# A nanobody against a cyanobacterial DUF1817 protein

A tryptophan on a helix of the target sits among the aromatic side chains of the starting nanobody. The target is a DUF1817 domain-containing protein from unclassified Cyanobacteriota. All structures here are computed, and the effects on binding are estimates that no experiment has tested.

Target sequence: MRYLTATDIAQLGESLRQIDPAWANQPGSLGEQRVWYQGQEPYFDLMIERQGETISWLQLTLRGQALSWQATTNRITTGETEELDMPPLVSYYAASKGIRLESNFDADFVKLAIAILQTRPEDALLSRAAALLVEAMKA

Starting nanobody: QVQLQESGGGLVEAGGSLRLSCLGSGLTSGFRAMGWFRQAPGKEREFVASIFRFGTWTNYADSVKGRFTISRDNAKNTVYLQMSSLKPEDTAVYYCAGFRNISSIVWGQGTQVTVSS

Structure prediction before any mutation:
């Protein structure tokens, strides 16, 4: 995975399609719009919450790796899918089990995610997501 | 082969509660989301609730918000629908659904829920 070619990255980005089935197009409990991009690979997904043009949260999963970003902290977290699948209280609980105490920030995965998203400059939301991750990496 | 099996349906009085379960079998690691749909006699199948496998997203039809709760146990490959404050209009066959990719939805065989007044 760490040695994906430029062609591999372009194929991953090309495969992202915004999903709009009726059951997935419901607003969140606070009225935010939820946008789901599905990649062609199993477990390749990008989930975005936004208010108008402003992204408030996003999560990208690919091949068992995950990242998320929150506007309130402007921070990226990375991990494996099971770690990010746990809610904050469950993350505290999982840490007491010792699985995630030494989870390291995976900057290479974030760079891969940015590269994937940047292959879609014609999609304003994907381009904005890439820009947010680039800026958060500088912080 | 991936299969979904619902259980927990039955007859209940209005105001009562039921808990539906949906167990996946076979190689189910490809499900990105799972959910519940229902179909009343003479009506089209309608969305009830969904939950994503990774992350915290849940979605509910307006008609069930505040009364139904969807949850999951990924280790058991099981999705639950806790139904409370049931009404006669909730009477339907409830189907579990698993969403794998853009064009691939796996359906269970359904479980009957009947709410008497």
């Amino acid at each position: 995975m760490r040695y994906l070619t430029a062609t591999d990255i372009a194929q991953l980005g090309e495969s992202l399609r915004q999903i709009d089935p009726a059951w997935a197009n419901q607003p969140g409990s606070l009225g935010e719009q939820r946008v789901w991009y599905q990649g062609q690979e199993p477990y390749f997904d990008l989930m975005i919450e936004r208010q108008g043009e402003t992204i408030s949260w996003l999560q990208l999963t690919l091949r068992g790796q995950a990242l998320s970003w929150q506007a309130t902290t402007n921070r990226i977290t990375t991990g494996e899918t099971e770690e990010l699948d746990m809610p904050p209280l469950v993350s505290y609980y999982a840490a007491s089990k010792g699985i995630r105490l030494e989870s390291n920030f995976d900057a290479d995965f974030v760079k891969l995610a940015i590269a994937i998203l940047q292959t879609r400059p014609e999609d304003a939301l994907l381009s904005r997501a890439a820009a947010l991750l680039v800026e958060a990496m500088k912080a | 082969q991936v299969q979904l099996q619902e259980s927990g349906g039955g007859l209940v009085e209005a105001g009562g509660s039921l808990r539906l379960s949906c167990l996946g079998s076979g190689l189910t690691s490809g499900f990105r989301a799972m959910g519940w749909f229902r179909q009343a006699p003479g009506k089209e199948r309608e969305f009830v609730a969904s939950i994503f496998r990774f992350g915290t997203w849940t979605n509910y039809a307006d008609s069930v918000k505040g009364r139904f709760t969807i949850s999951r146990d990924n280790a058991k490959n099981t999705v639950y629908l806790q139904m409370s404050s049931l009404k006669p209009e909730d009477t339907a066959v409830y189907y579990c659904a698993g969403f794998r990719n853009i064009s691939s939805i796996v359906w269970g065989q359904g479980t009957q829920v009947t709410v008497s007044s």

Numbering runs sequentially along each chain, without an antibody scheme. The tryptophan is target W23, which meets binder A33, F37, F47 and F99. Nearby, the binder's loops cover target strands bearing W36, D45 and M47. Each step modifies the best design so far, called the parent, and every replacement is in the binder.

## The hydrophobic patch and its borders

Step 1 makes S50→D/F52→R in CDR2, and the design ranks far lower than the parent. In the parent, F52 rests on target W36 and M47, while S50 grazes target W23. The variant has no reliable pose. Burying charges against this nonpolar surface is probably costly, though either replacement could be responsible.

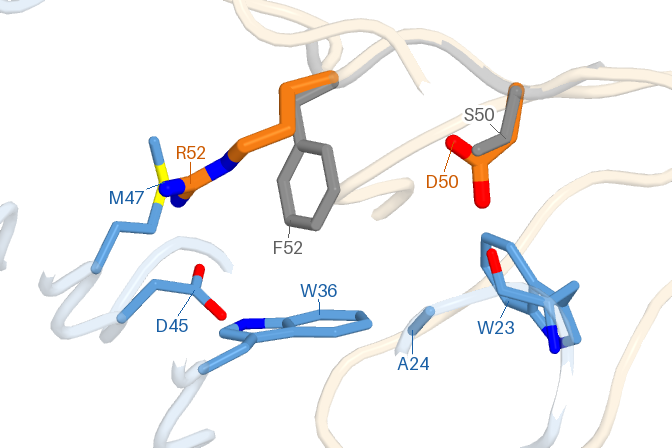
S50→D/F52→R laid onto the parent's pose near target W23, W36 and M47, with old side chains gray, new ones orange and target residues blue. Throughout, dashed lines are the polar contacts of just the one model drawn; only those that persist from model to model count as bonds in the text.

Step 2, F52→H/T58→M, is predicted to be very harmful. Histidine keeps a ring against target W36 and M47, but a smaller, more polar one. Binder T58 hydrogen-bonds to target R34 through its backbone, which methionine could also do. That casts more suspicion on histidine, but the variant cannot be placed confidently enough to check.

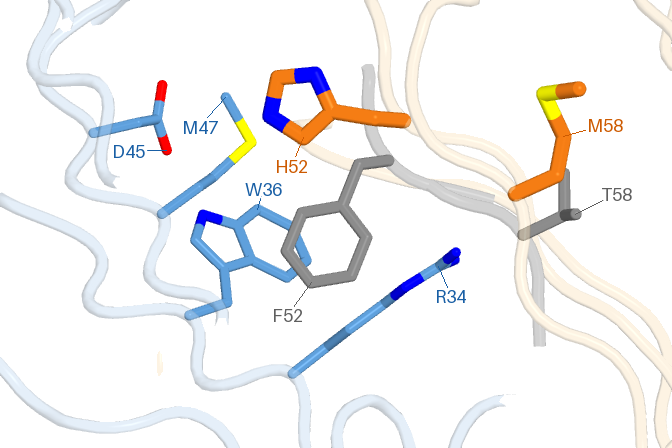
F52→H/T58→M with target R34, W36, D45 and M47.

With S29→K/N59→Y/N101→Y, step 3 is much less likely to bind, by the model. These positions span the three loops: S29 touches target Y43, N59 meets target Q26, and N101 only brushes target Q38. Larger side chains may crowd these borders, although no trustworthy pose shows where.

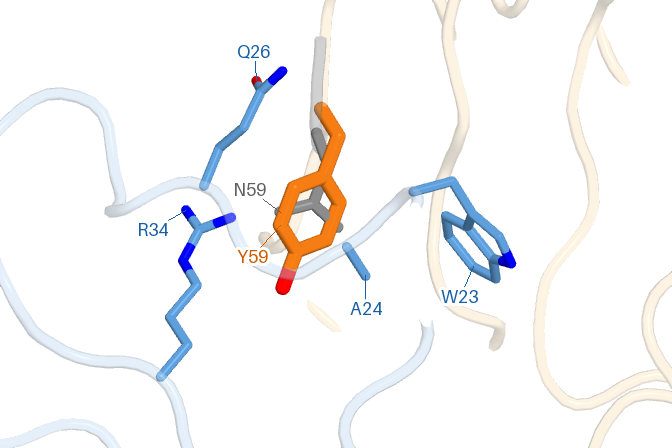
N59→Y beside target W23, A24, Q26 and R34.

Step 4 introduces S29→M/G55→S/I102→P and ranks higher, so all three replacements carry forward. In CDR1, M29 trades packing against target Y43 for a backbone hydrogen bond to it. In CDR2, S55 reaches target M47, whereas glycine only skimmed target Q59. In CDR3, P102 keeps the contact with target I19 but loses the backbone bond to target Q38.

The pose shifts, and the backbones of binder R100 and F54 now bond to target Q38 and Q59, respectively. Added packing or a loop stiffened by proline may help, but the contributions cannot be separated.

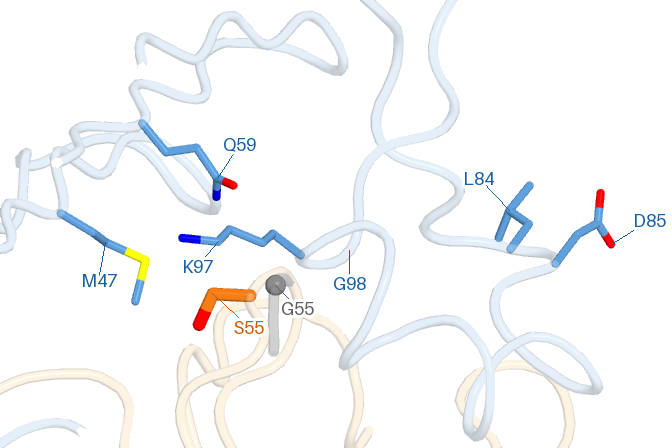
G55→S near target M47, Q59, K97 and G98.

## The strands and their acidic residues

Step 5, R32→Q/S50→F/T58→Y, ranks far below the new parent. In CDR1, R32 forms a salt bridge with target D45 and hydrogen-bonds to the target backbone at G39, E41 and F44. Glutamine is shorter and uncharged. Binder S50 now hydrogen-bonds to the backbone of target W23, which a phenylalanine side chain cannot do. Either loss, or tyrosine's bulk at 58, could explain why no convincing pose emerges.

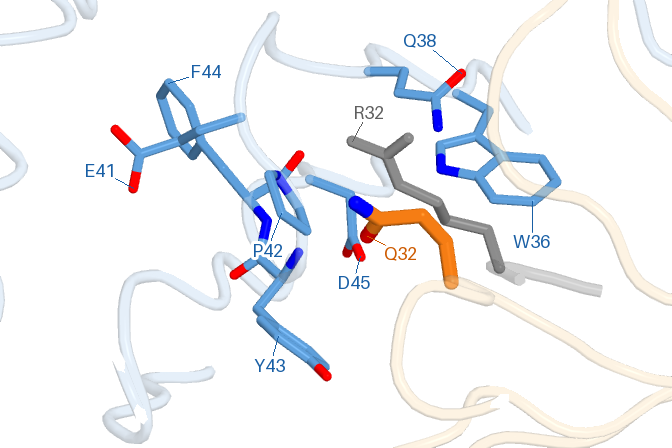
R32→Q among target W36, Q38, E41, F44 and D45.

The replacements in step 6, F54→Y/R100→L, are predicted to be harmful. Y54 retains the contacts with target Y43, T81 and Q59 but leaves target E83, and L100 preserves the backbone bond to target Q38. As the pose moves, backbone bonds from binder G30 to target Y43 and binder Y60 to target Q26 disappear. These scattered changes give no clear cause.

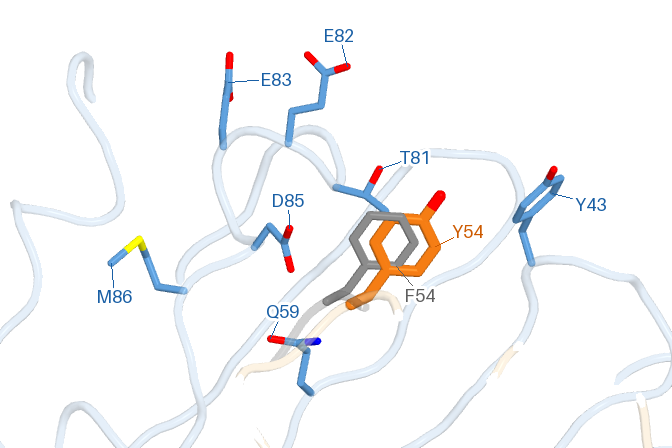
F54→Y with target Y43, Q59, T81 and E83.

Step 7 tries F54→L/W57→A, which makes binding far less likely in the model. Binder W57, in CDR2, spreads across target R34, M47, I48, E49 and the target's own W57, and it hydrogen-bonds to E49. Alanine offers almost none of that surface. This plausibly accounts for the lack of a dependable pose, although position 54 also loses its ring.

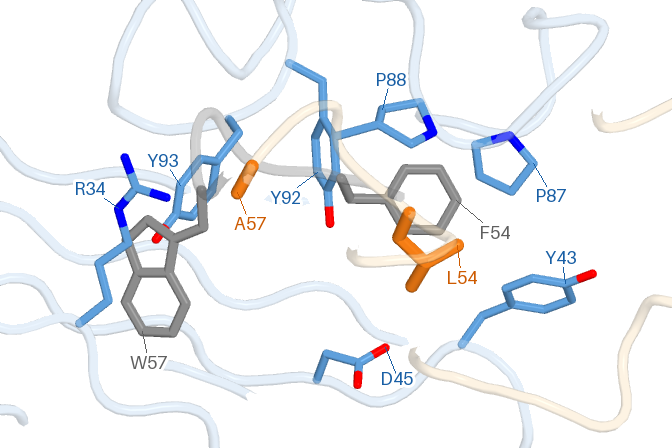
F54→L/W57→A with target R34, Y43, D45 and Y92.

In step 8, S50→N/W57→F ranks far lower. Phenylalanine is aromatic but lacks tryptophan's breadth and the ring NH that can bond to target E49. Asparagine stays polar but may be too large for serine's place beside target W23. With the placement uncertain, both explanations remain open.

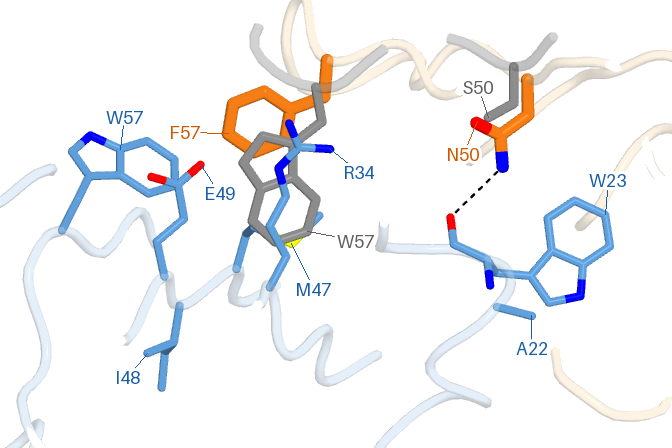
S50→N/W57→F near target W23, R34, M47 and E49.

Step 9 combines S50→M/W57→H/R100→S and is predicted to be strongly harmful. Histidine can donate a hydrogen bond but covers less of the target's strands, and methionine lacks the hydroxyl that serine offers target W23. Binder R100 bonds to target Q38 through its backbone, so its side chain is a less obvious suspect. Again, the model settles on no pose.

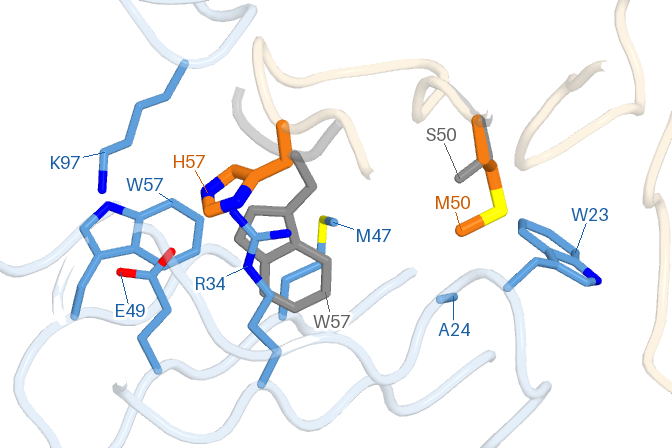
S50→M/W57→H laid onto the parent's pose beside target W23, R34, M47 and E49.

## Loop positions facing target Y43 and M47

Step 10, T28→I/S55→A, ranks about level with the parent and is not carried forward. Binder T28 scarcely reaches target Y43, and I28 makes no lasting contact. A55 sits against target M47 just as serine does, suggesting that the hydroxyl is dispensable. Binder R53 gains a salt bridge to target D45 and a bond to the backbone of target P42, while binder G30 loses its bond to target Y43. New contacts need not mean a net gain.

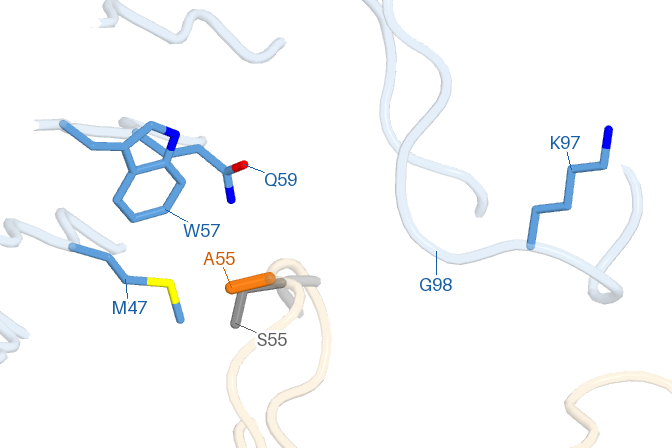
S55→A beside target M47, W57, Q59 and K97.

After T28→S/T56→Y/W57→Y in step 11, the model finds binding much less likely. It offers no firm pose. Tyrosine at 56 adds bulk where threonine meets target K97, and tyrosine at 57 puts its hydrogen-bond donor in a different place from tryptophan's. Every replacement of binder W57 fares badly, suggesting that the whole indole matters, though none is tested alone.

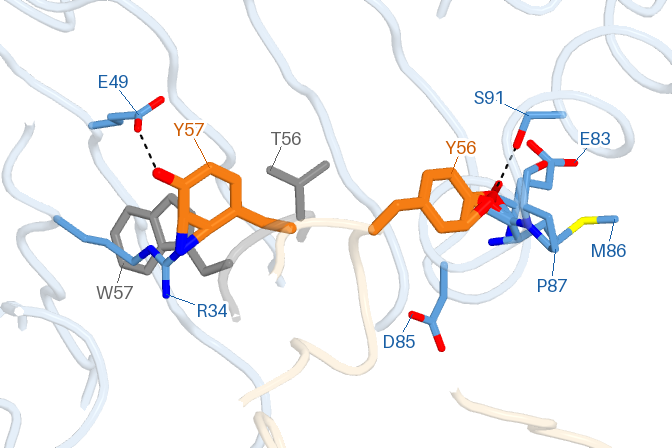
T56→Y/W57→Y with target R34, E49, E83 and D85.

Step 12 makes M29→W/G30→M/F99→L and ranks far lower. W29 lies against target Y43, but the backbone bonds from positions 29 and 30 to that residue vanish, and M30 finds no steady partner. In CDR3, L99 keeps phenylalanine's contacts with target I19, W23 and W36. The pose shifts, costing binder N59 its bond to the backbone of target W23. CDR1 may tolerate the bulk or the loss of glycine poorly, but the contacts do not settle this.

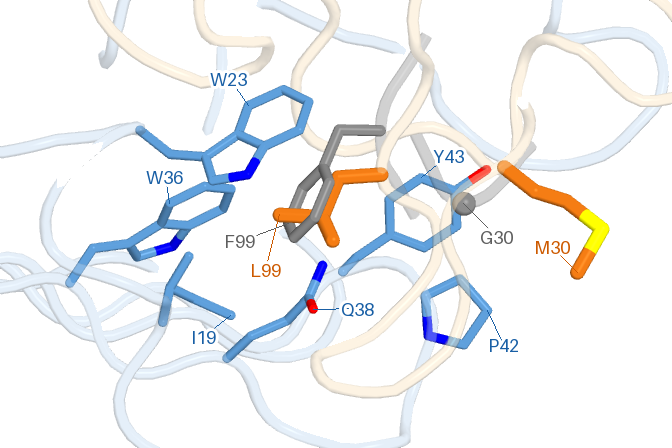
G30→M/F99→L with target I19, W23, W36 and Y43.

## The CDR2 and CDR3 surfaces

Step 13 makes F54→G/F99→V and ranks far higher, becoming the parent. G54 gives up the packing against target Y43, T81 and E83 and the backbone bond to target Q59, and merely skims the surface. V99 leaves target I19 but stays on target W23 and W36.

In the shifted pose, binder A33 reaches target W36. Binder R32 gains target M47 and a hydrogen bond to target T61, while releasing target Q38 and G39. Smaller side chains may let the nanobody settle better against the strands, though neither replacement can be credited alone.

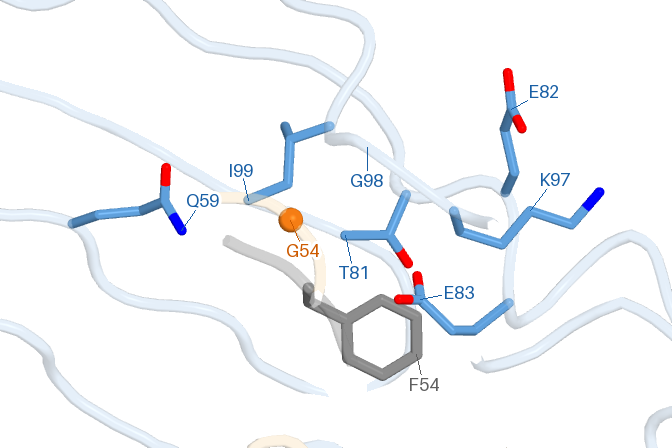
F54→G near target Q59, T81, E83, K97 and G98.

For step 14, F52→V/R53→K is predicted to be very harmful. In the parent, F52 contacts target W23, A24, W36 and M47, and R53 forms a salt bridge with target E83. Valine probably underfills the hydrophobic patch, while lysine keeps the charge but changes its reach and geometry. No credible pose is available to distinguish these effects.

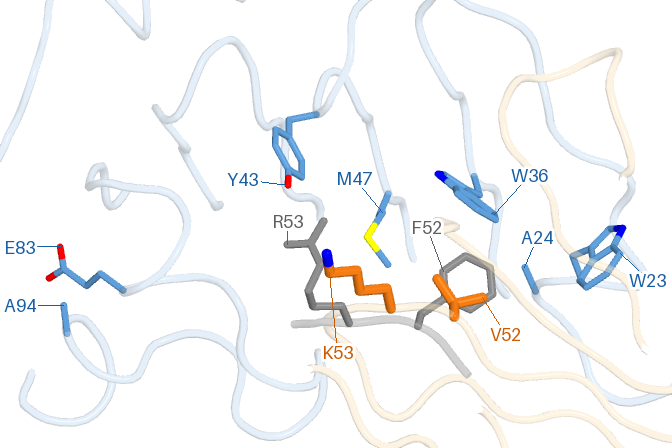
F52→V/R53→K with target W23, W36, M47 and E83.

Step 15, G26→E/R53→K/P102→Y, ranks far below the parent. Binder G26 has no stable target contact, whereas P102 fits against target R17, Q38 and G39. Replacing glycine or proline can reshape a loop, which may be why the placement is unresolved. R53→K also appears in step 14, so it is a shared suspect, though never isolated.

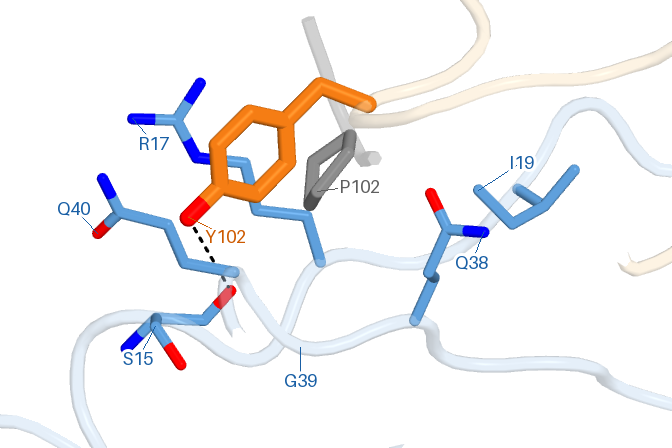
P102→Y beside target R17, Q38, G39 and Q40.

## The whole interface

The best design comes from step 13 and carries S29→M/F54→G/G55→S/F99→V/I102→P. It ranks far higher than the start, and its interface is predicted with confidence.

Final nanobody: QVQLQESGGGLVEAGGSLRLSCLGSGLTMGFRAMGWFRQAPGKEREFVASIFRGSTWTNYADSVKGRFTISRDNAKNTVYLQMSSLKPEDTAVYYCAGVRNPSSIVWGQGTQVTVSS

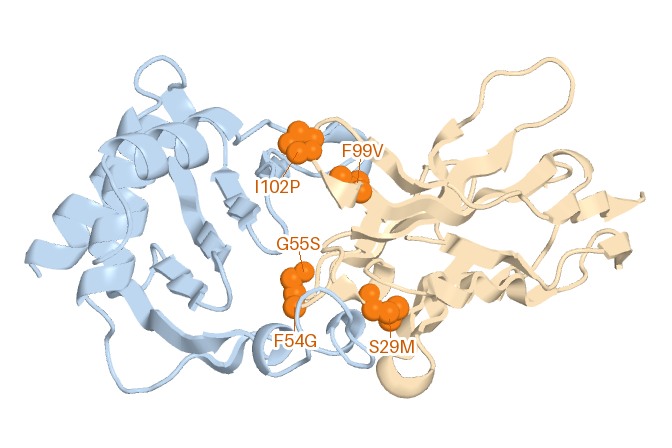
The final complex, with the target pale blue, the binder pale orange and side chains that differ from the start as orange spheres.

The predictions favor hydrophobic cover for target W23, W36 and M47. The binder supplies it with phenylalanine at 52, compact nonpolar residues at 33 and 99, and framework F37. A small serine at 50 bonds to the backbone of target W23, while tryptophan at 57 spans the strands and bonds to target E49. Arginines at 32 and 53 pair with target D45 and E83. Glycine at 54 is favored together with valine at 99, as is proline at 102 together with methionine at 29 and a small residue at 55.

The predictions argue against charged, polar or smaller residues at 52, anything larger than serine at 50, smaller side chains at 57, giving up either arginine, and adding bulk at 29 and 30 together. Because all replacements come in groups, these preferences are inferences, best supported where they recur, at binder positions 50, 52 and 57.